# Recognizing a helical face of a ribbon-helix-helix antitoxin

A helix that mixes hydrophobic and acidic side chains poses a double problem: a binder must cover the nonpolar patches without stranding the neighboring charges away from water. Here the target was a ribbon-helix-helix domain protein from Eubacteriales, the antitoxin component of a toxin-antitoxin system, and the binder was an antibody Fv.

Target sequence: MLSKNVFIDGIERLVLEYKDKGFDMTKEKAEQWYSFMKNMSESEFNRKIDNCLMTCRRSPTMADVLDIKDNPNETQRPQIPYI

Starting antibody: VH: QVQLQESGAELVRPGASVKLSCKASGYTVTFYEMNWVKQRPGQGLEWIGNIYPILKLINYNQKFKDKATLTVDKSSNTAYIQLSSPTSEDSAVYYCTRRVNDFYYWGQGTTLTVSA VL: DIQLTQSPALMSASPGEKVTMTCSASSSINDVYWYQQKPRSSPKPWIYLTSNLESGVPARFSGSGSGTSYSLTISSMEAEDAATYYCQQGHDLSTTFGGGTKLELK

Predicted complex (target, then binder):
């Protein structure tokens, strides 16, 4: 489970890089992001922050951080982990 | 290398507000969590509170909520703790400690003595 | 806030003895940090993220645990290991220390 201190560290890393690109993070926005990310492992969360910092050239959305993109053609057979 | 330099020892009279400082320096960016820790002679470590400097998110141990005020000056990369209405129970060593990734860095400690 | 309870508060060991001290959390946490403190000195980081030794820490030290139960072990006591050891957690927005275990040379 993602600890709040590791989560806040990641958010501060995003603010540091993207504040001059228009990234604005309020306490309320941070709480909403945490509600979607809290069940992620700390290693996975840190990897997503790192990937965002290495790849996102503009103010990131939550989707950019989660690496969730619109699928132009959603497959008829979603990828489901075996079990 | 991250370094934390705390202000020098203080001797104050009861009731005379005091402000201690902790300056961060080093080759790395220093916008990380800063904690303050109290240790009375012969006693354990007691967390006072912390500040996340970018968001200015401040968290206090309830015991210290009416005693301590935490601030930061980002331009000088310095964190401060102000102790209101000091008593002899505030006589202690005060440490600042900063988490950077997986590591905690500690200042050398500031001895505060509140005279009778 | 998460409370950390260290046991025992005081212990003694002869040179060569195995030493184990514990740190218990009031609710589940991911990791603990361990500190060694000698008189008139600031706490020294000793073990980070439960099991990783800080640079310069002798290999006779080890850390383990998960959830609510954590421990620091010295495989063979040395005179220089006499100190007070504190555990710490910082996974919530607050930071908590254990009460310490004072380890004396017998």
């Amino acid at each position: 489970m993602l600890s709040k201190n590791v989560f806040i560290d990641g958010i501060e890393r995003l603010v540091l890089e993207y504040k001059d690109k228009g990234f604005d993070m309020t306490k309320e926005k941070a709480e909403q992001w945490y509600s979607f990310m809290k069940n992620m492992s700390e290693s996975e969360f840190n990897r997503k922050i790192d990937n965002c910092l290495m790849t996102c050239r503009r103010s990131p959305t939550m989707a950019d951080v989660l690496d969730i993109k619109d699928n132009p053609n959603e497959t008829q057979r979603p990828q489901i982990p075996y079990i | 290398q991250v370094q934390l330099q705390e202000s020098g020892a203080e001797l104050v009279r009861p009731g005379a507000s005091v402000k201690l400082s902790c300056k961060a320096s080093g080759y790395t960016v220093t916008f990380y969590e800063m904690n303050w820790v109290k240790q009375r002679p012969g006693q354990g470590l007691e967390w006072i509170g912390n500040i996340y400097p970018i968001l200015k998110l401040i968290n206090y141990n309830q015991k210290f909520k009416d005693k301590a005020t935490l601030t930061v000056d980002k331009s000088s990369n310095t964190a401060y703790i102000q102790l209101s209405s000091p008593t002899s129970e505030d006589s202690a060593v005060y440490y600042c400690t900063r988490r950077v990734n997986d590591f905690y860095y500690w200042g050398q400690g500031t001895t505060l003595t509140v005279s009778a | 806030d998460i409370q950390l309870t260290q046991s025992p508060a005081l212990m003694s060991a002869s040179p060569g003895e195995k030493v184990t001290m514990t740190c218990s959390a009031s609710s589940s946490i991911n990791d603990v940090y361990w500190y060694q403190q000698k008189p008139r000195s600031s706490p020294k980081p000793w073990i980070y993220l439960t099991s990783n030794l800080e640079s310069g820490v002798p290999a006779r030290f080890s850390g383990s645990g998960s959830g609510t139960s954590y421990s620091l072990t010295i495989s063979s006591m040395e005179a220089e290991d006499a100190a007070t050891y504190y555990c710490q957690q910082g996974h919530d927005l607050s930071t908590t220390f254990g009460g310490g275990t004072k380890l004396e040379l017998k």

Residues are numbered sequentially along each chain, not by an antibody convention. Every structure and binding outcome described here was predicted by computation, not measured.

In the starting model, heavy-chain Tyr52, Ile54, Leu55 and Leu57 lay against the target helix around Ile8 and Glu12, and heavy-chain Arg99 formed a salt bridge with target Asp9. The light chain held the target's N-terminal loop and the beginning of the helix. Each round mutated the running best and was judged against it.

## Round 1: heavy-chain F31Y + L55F, light-chain H91R

Together, heavy-chain F31Y + L55F and light-chain H91R were predicted to destabilize the complex. Heavy-chain Phe31 had covered target Leu16, and heavy-chain Leu55 had rested on target Ile8, Glu12 and Met25. Light-chain His91 had touched target Ser3 and paired its backbone with that of Lys4. The variant could not be placed reliably, so the cause remained open.

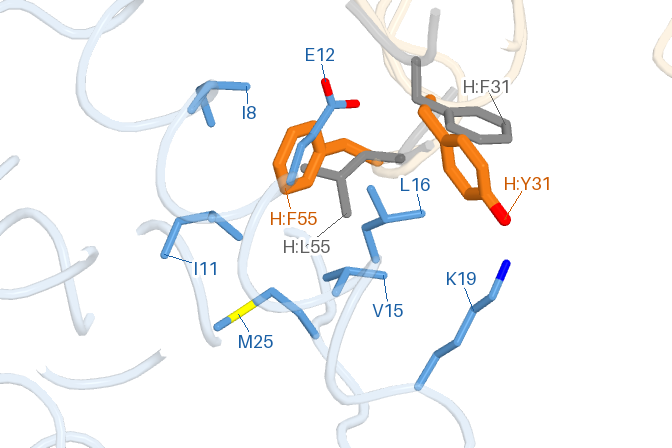
Heavy-chain L55F and F31Y overlaid on the earlier pose near target Ile8, Glu12 and Leu16, with old side chains gray, new ones orange and target residues blue. The close-ups each come from a single predicted structure, whose polar contacts are dashed; a bond that most other predictions lack is treated as absent in the text.

## Round 2: light-chain N30E + H91R

Light-chain N30E + H91R gave a predicted loss. Light-chain Asn30, in CDR-L1, had hydrogen-bonded to the backbone of target Met1. Glutamate cannot donate a side-chain hydrogen bond as an amide can, and the arginine added charge beside the target's N-terminus. Either might have mattered, but no trustworthy pose emerged.

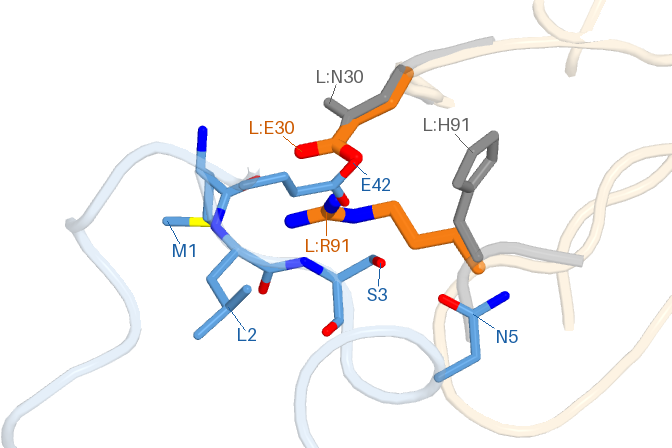
Light-chain H91R and N30E overlaid on the earlier pose near target Met1, Ser3 and Glu42.

## Round 3: heavy-chain F31R, light-chain H91F

Heavy-chain F31R and light-chain H91F were jointly predicted to stabilize the complex, and became the running best. Light-chain Phe91 kept the backbone bond to target Lys4 and spread across Met1, Leu2 and Ser3, plausibly because a nonpolar ring suits methionine and leucine. Heavy-chain Arg31 still lay against target Leu16, now joined by heavy-chain Ile54, although heavy-chain residues 54 and 55 lost their backbone bonds to target Glu12. Neither mutation could be credited alone.

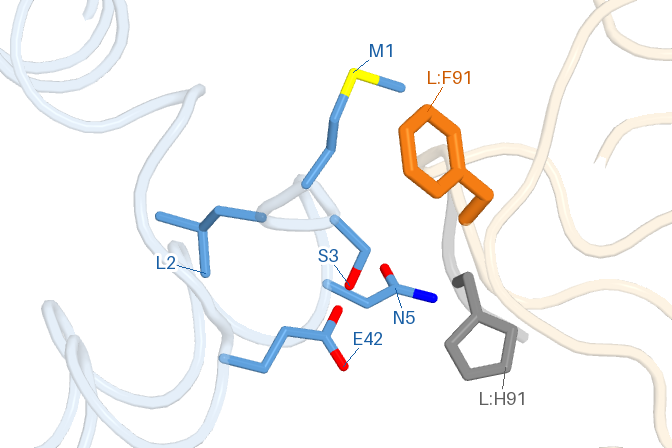
Light-chain H91F beside target Met1, Leu2 and Ser3.

## Round 4: heavy-chain L55F, light-chain G90P

A large predicted loss followed heavy-chain L55F and light-chain G90P. Light-chain Gly90 had made a backbone hydrogen bond to target Asn5; proline lacks an amide hydrogen and restricts loop geometry. Phenylalanine, meanwhile, may have been too bulky where heavy-chain Leu55 met target Ile8 and Glu12. With the pose uncertain, both ideas remained inferences.

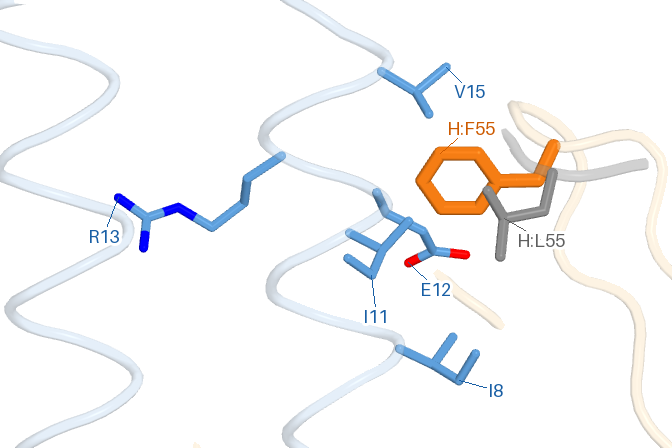
Heavy-chain L55F overlaid on the earlier pose near target Ile8, Ile11 and Glu12.

## Round 5: heavy-chain L55N, light-chain L93Q

Heavy-chain L55N with light-chain L93Q was predicted to destabilize the complex severely. Both leucines had touched target Ile8, and both became amides, which gain little from a hydrocarbon surface. That may explain why no convincing binding mode remained.

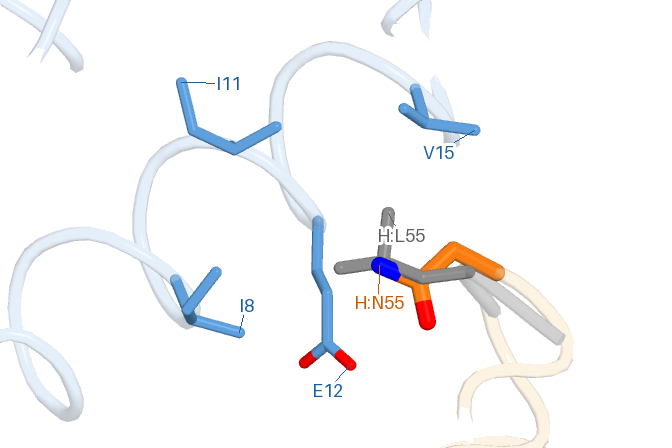
Heavy-chain L55N overlaid on the earlier pose near target Ile8 and Glu12.

## Round 6: heavy-chain L55N

On its own, heavy-chain L55N also brought a large predicted loss, again without a dependable pose. This CDR-H2 mutation was therefore damaging even with light-chain Leu93 intact. Asparagine resembles leucine in shape, which suggested that the contact with target Ile8 and Glu12 depended on nonpolar character.

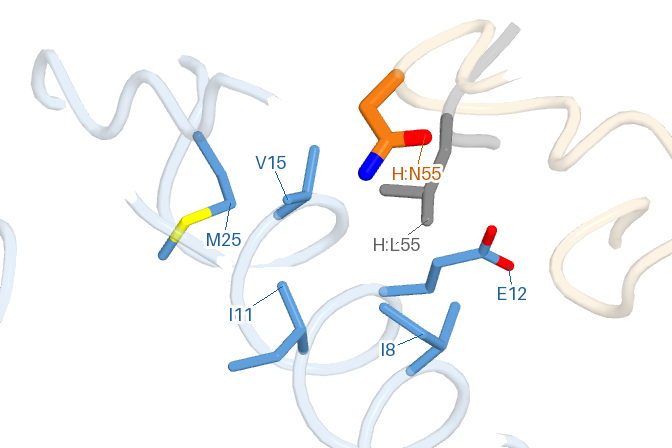
Heavy-chain L55N beside target Ile8, Ile11 and Glu12.

## Round 7: heavy-chain I54L + R99M

For heavy-chain I54L + R99M, the predicted loss was large. Heavy-chain Ile54 had lain across target Glu12, Val15 and Leu16, while heavy-chain Arg99 touched target Asn5 and paired with Asp9. Methionine cannot form that salt bridge, making it the likelier culprit, but the mutations were not separated and the pose was unresolved.

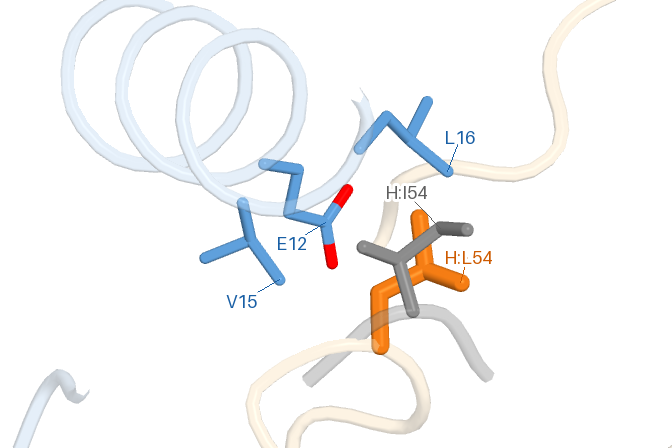
Heavy-chain I54L beside target Glu12, Val15 and Leu16.

## Round 8: heavy-chain R31N

Heavy-chain R31N was predicted to destabilize the complex. Arginine had lain against target Leu16, whereas asparagine only grazed Glu12. Since the original phenylalanine had also reached Leu16, this CDR-H1 position seemed to benefit from reach and nonpolar surface, which arginine supplies through its methylene groups.

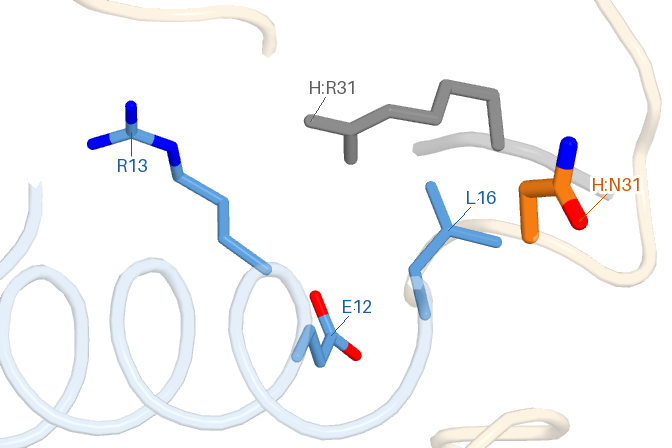
Heavy-chain R31N beside target Glu12, Arg13 and Leu16.

## Round 9: heavy-chain I54A, light-chain G90N

Combining heavy-chain I54A with light-chain G90N produced a predicted loss. Heavy-chain Ala54 still touched target Glu12 but no longer Val15 or Leu16, and heavy-chain Arg31 also left Leu16. Light-chain Asn90 kept the backbone bond to target Asn5 and added packing there. Uncovering the hydrophobic patch may have outweighed that addition in this setting.

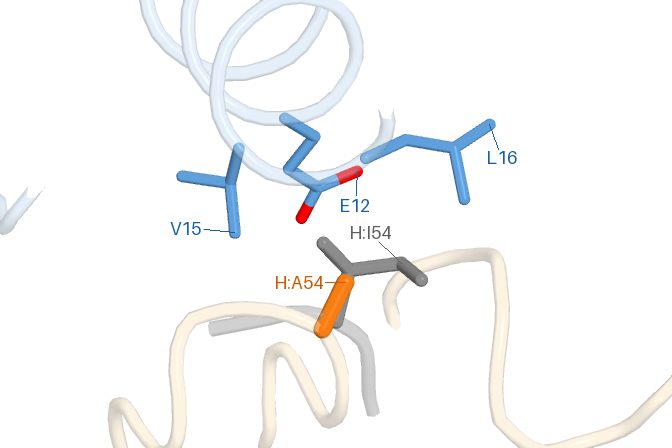
Heavy-chain I54A beside target Glu12, Val15 and Leu16.

## Round 10: light-chain D92G + L93I

Light-chain D92G + L93I was predicted to destabilize the complex markedly. Light-chain Asp92 had only brushed target Asn5, and light-chain Leu93 had rested on target Ile8. A flexible glycine beside a beta-branched residue might have reshaped CDR-L3, but the variant had no well-defined pose, and the old contacts did not explain so large an effect.

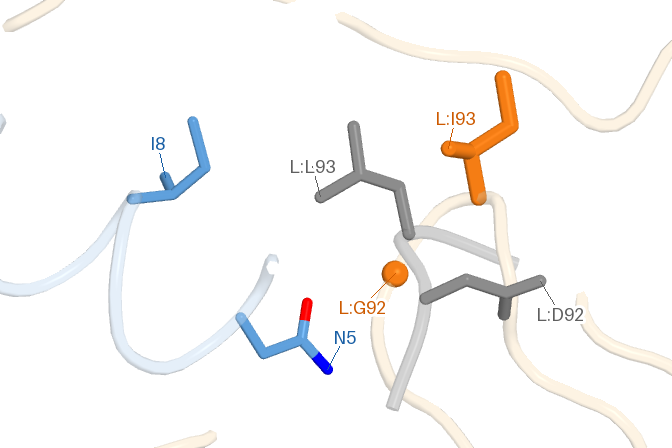
Light-chain L93I and D92G overlaid on the earlier pose near target Asn5 and Ile8.

## Round 11: heavy-chain L55T

The single mutation heavy-chain L55T caused a large predicted loss and left the pose undetermined. Threonine is shorter and more polar than the leucine that had met target Ile8 and Glu12. Like asparagine, it probably offered too little hydrocarbon for this site.

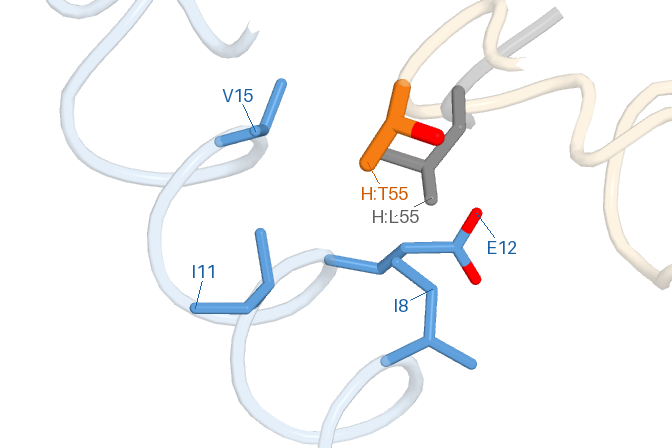
Heavy-chain L55T beside target Ile8, Ile11 and Glu12.

## Round 12: heavy-chain I54V, light-chain F91R

Heavy-chain I54V plus light-chain F91R was predicted to destabilize the complex greatly, and no credible pose was found. Valine trimmed the side chain facing target Val15 and Leu16, while arginine replaced the ring covering target Met1, Leu2 and Ser3. Every variant with light-chain Arg91 had fared poorly, hinting that charge was unwelcome there, although arginine never appeared alone.

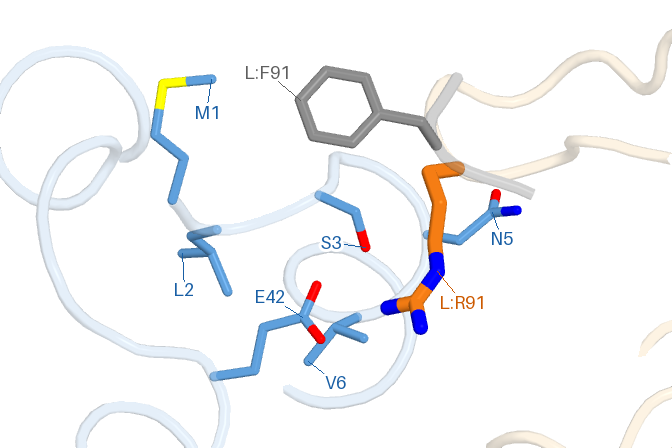
Light-chain F91R overlaid on the earlier pose near target Met1, Leu2 and Ser3.

## Round 13: heavy-chain R31I + I54K

With heavy-chain R31I + I54K came a large predicted loss. Both original residues had contacted target Leu16. Isoleucine may have lacked the reach of arginine, and lysine, though potentially complementary to target Glu12, brought charge near Val15 and Leu16. The model was too uncertain to distinguish these possibilities.

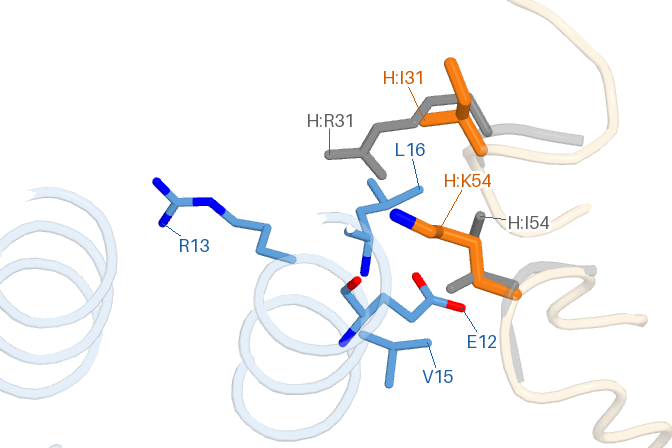
Heavy-chain I54K and R31I overlaid on the earlier pose near target Glu12, Val15 and Leu16.

## Round 14: heavy-chain I54A + N101E

Heavy-chain I54A + N101E was predicted to destabilize the complex substantially. Alanine again shortened the side chain facing target Val15 and Leu16. Heavy-chain Asn101, in CDR-H3, had made no persistent contact, but glutamate may have been repelled by the helix's acidic residues. No reliable pose was available to check this.

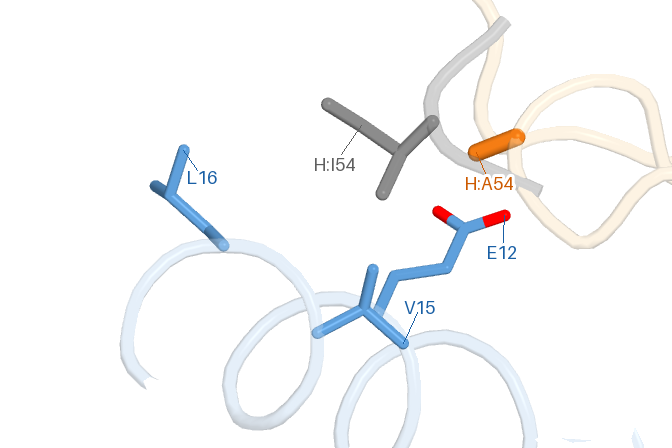
Heavy-chain I54A beside target Glu12, Val15 and Leu16.

## Round 15: heavy-chain Y52H

Heavy-chain Y52H yielded a predicted gain and was carried forward. In the running best, the tyrosine had hydrogen-bonded to target Asn5 and touched Ile8; histidine merely skimmed Glu12, and the antibody shifted. Heavy-chain Asn101 now met target Val6 and made a backbone bond to Asp9, and heavy-chain Asp102 bonded to target Ser3. In exchange, heavy-chain Leu55 left target Ile8, and light-chain Asn30 lost its bonds to target Met1 and Glu42. The smaller ring apparently helped by letting CDR-H3 engage.

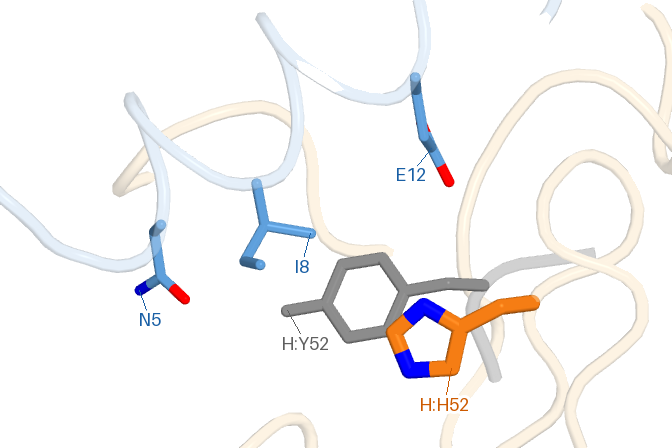
Heavy-chain Y52H beside target Asn5, Ile8 and Glu12.

## Round 16: heavy-chain I54T + N101Y, light-chain D92Y

A large predicted loss accompanied heavy-chain I54T + N101Y and light-chain D92Y. Threonine made the contact with target Val15 and Leu16 more polar. One tyrosine added bulk where heavy-chain Asn101 met target Val6 and Asp9, and the other removed a salt bridge between light-chain Asp92 and target Lys27. Without a settled pose, the loss could not be apportioned.

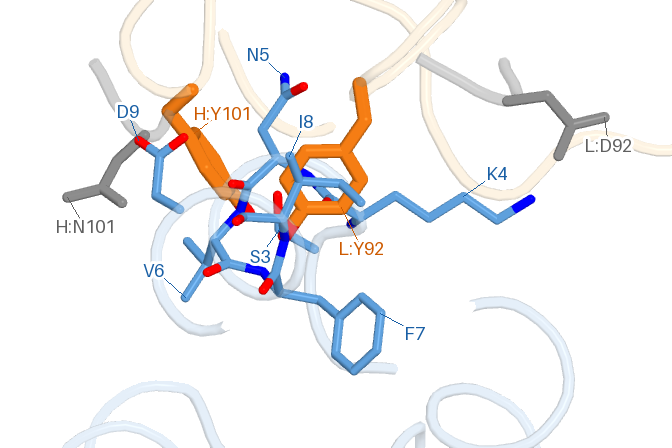
Heavy-chain N101Y and light-chain D92Y overlaid on the earlier pose near target Lys4, Asn5, Val6 and Asp9.

## Round 17: heavy-chain Y32G + I54A + D102S

Heavy-chain Y32G + I54A + D102S was predicted to stabilize the complex and became the running best. Heavy-chain Tyr32 had made no lasting contact, but glycine formed a backbone hydrogen bond to target Glu12. Heavy-chain Ala54 touched only Glu12. Heavy-chain Ser102 gave up the aspartate's bonds to target Ser3 and Asn5, while removing a negative charge near target Glu42.

The pose moved again. Heavy-chain Leu55 settled on target Ile8 and Ile11, and heavy-chain Asn101 released target Val6 and Asp9. Light-chain Asn30 lost a bond to target Tyr34 and regained the one to Met1. Smaller side chains may have permitted a closer fit, but since I54A had also appeared in two predicted losses, the gain belonged to the combination.

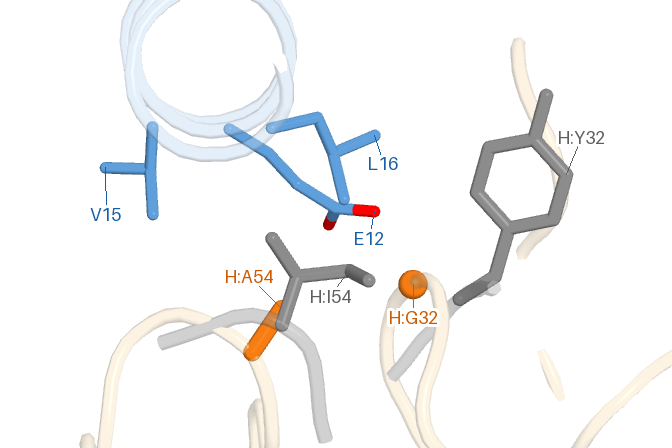
Heavy-chain I54A and Y32G beside target Glu12, Val15 and Leu16.

## Round 18: light-chain N30L + F91W

Light-chain N30L + F91W led to a large predicted loss. Light-chain Asn30 had hydrogen-bonded to the target's Met1 backbone and Glu42; leucine only touched Ser3. Light-chain Trp91 still covered target Met1, Leu2 and Ser3 and reached Tyr34, but lost the backbone bonds to Lys4 and Asn5. Light-chain Asp92 also lost its backbone bond to target Asn5. Added hydrophobic surface seemed a poor trade for this polar network.

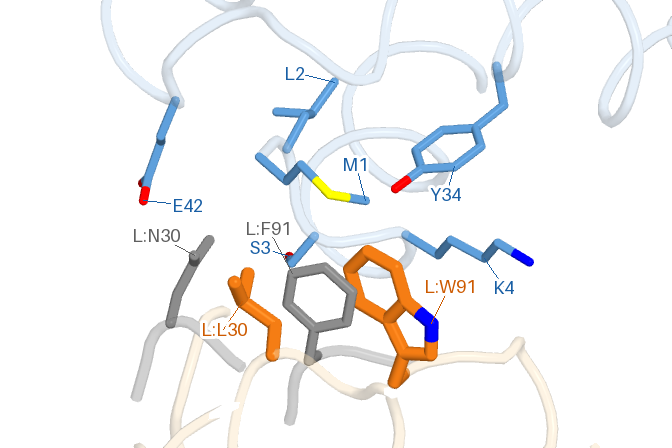
Light-chain F91W and N30L beside target Met1, Ser3, Lys4, Tyr34 and Glu42.

## What the target wants from a binder

The best design overall came from round 17 and carried heavy-chain F31R + Y32G + Y52H + I54A + D102S and light-chain H91F. It represented a large predicted gain over the start, with moderate confidence in the modelled interface.

Final antibody: VH: QVQLQESGAELVRPGASVKLSCKASGYTVTRGEMNWVKQRPGQGLEWIGNIHPALKLINYNQKFKDKATLTVDKSSNTAYIQLSSPTSEDSAVYYCTRRVNSFYYWGQGTTLTVSA VL: DIQLTQSPALMSASPGEKVTMTCSASSSINDVYWYQQKPRSSPKPWIYLTSNLESGVPARFSGSGSGTSYSLTISSMEAEDAATYYCQQGFDLSTTFGGGTKLELK

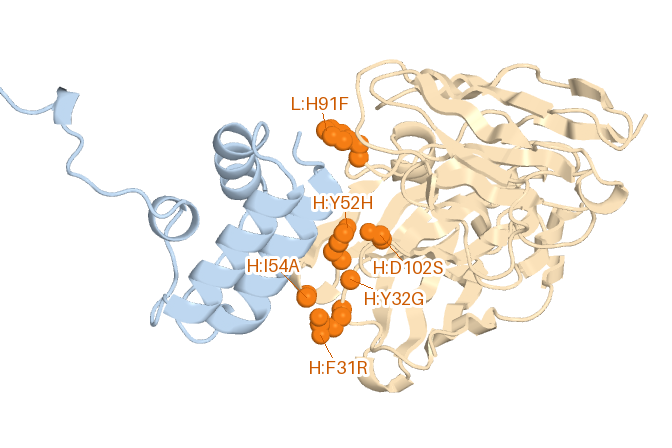
The final complex, with the target pale blue, the antibody pale orange and side chains that differ from the start shown as orange spheres.

Along the helix, the predictions favored heavy-chain Leu55 against target Ile8, Ile11, Glu12 and Val15, with heavy-chain Leu57 and light-chain Leu93 also covering Ile8. They favored a long side chain at heavy-chain 31 to reach target Leu16, and retained heavy-chain Arg99 opposite target Asp9. Histidine did better than tyrosine at heavy-chain 52, while small residues at heavy-chain 32, 54 and 102 were favored as a set.

At the target's N-terminus, the predictions favored a phenyl ring at light-chain 91 over Met1 and Leu2, and an amide at light-chain 30 for Met1 and Glu42. Backbone bonds from light-chain 90 to 92 held target Lys4 and Asn5, supported by a salt bridge from light-chain Asp92 to Lys4.

The clearest things to avoid were small polar side chains at heavy-chain 55 and asparagine at heavy-chain 31. Evidence from combined mutations also argued, less firmly, against arginine at light-chain 91, removing the charge that met target Asp9, and adding bulk at the expense of the light chain's hydrogen bonds.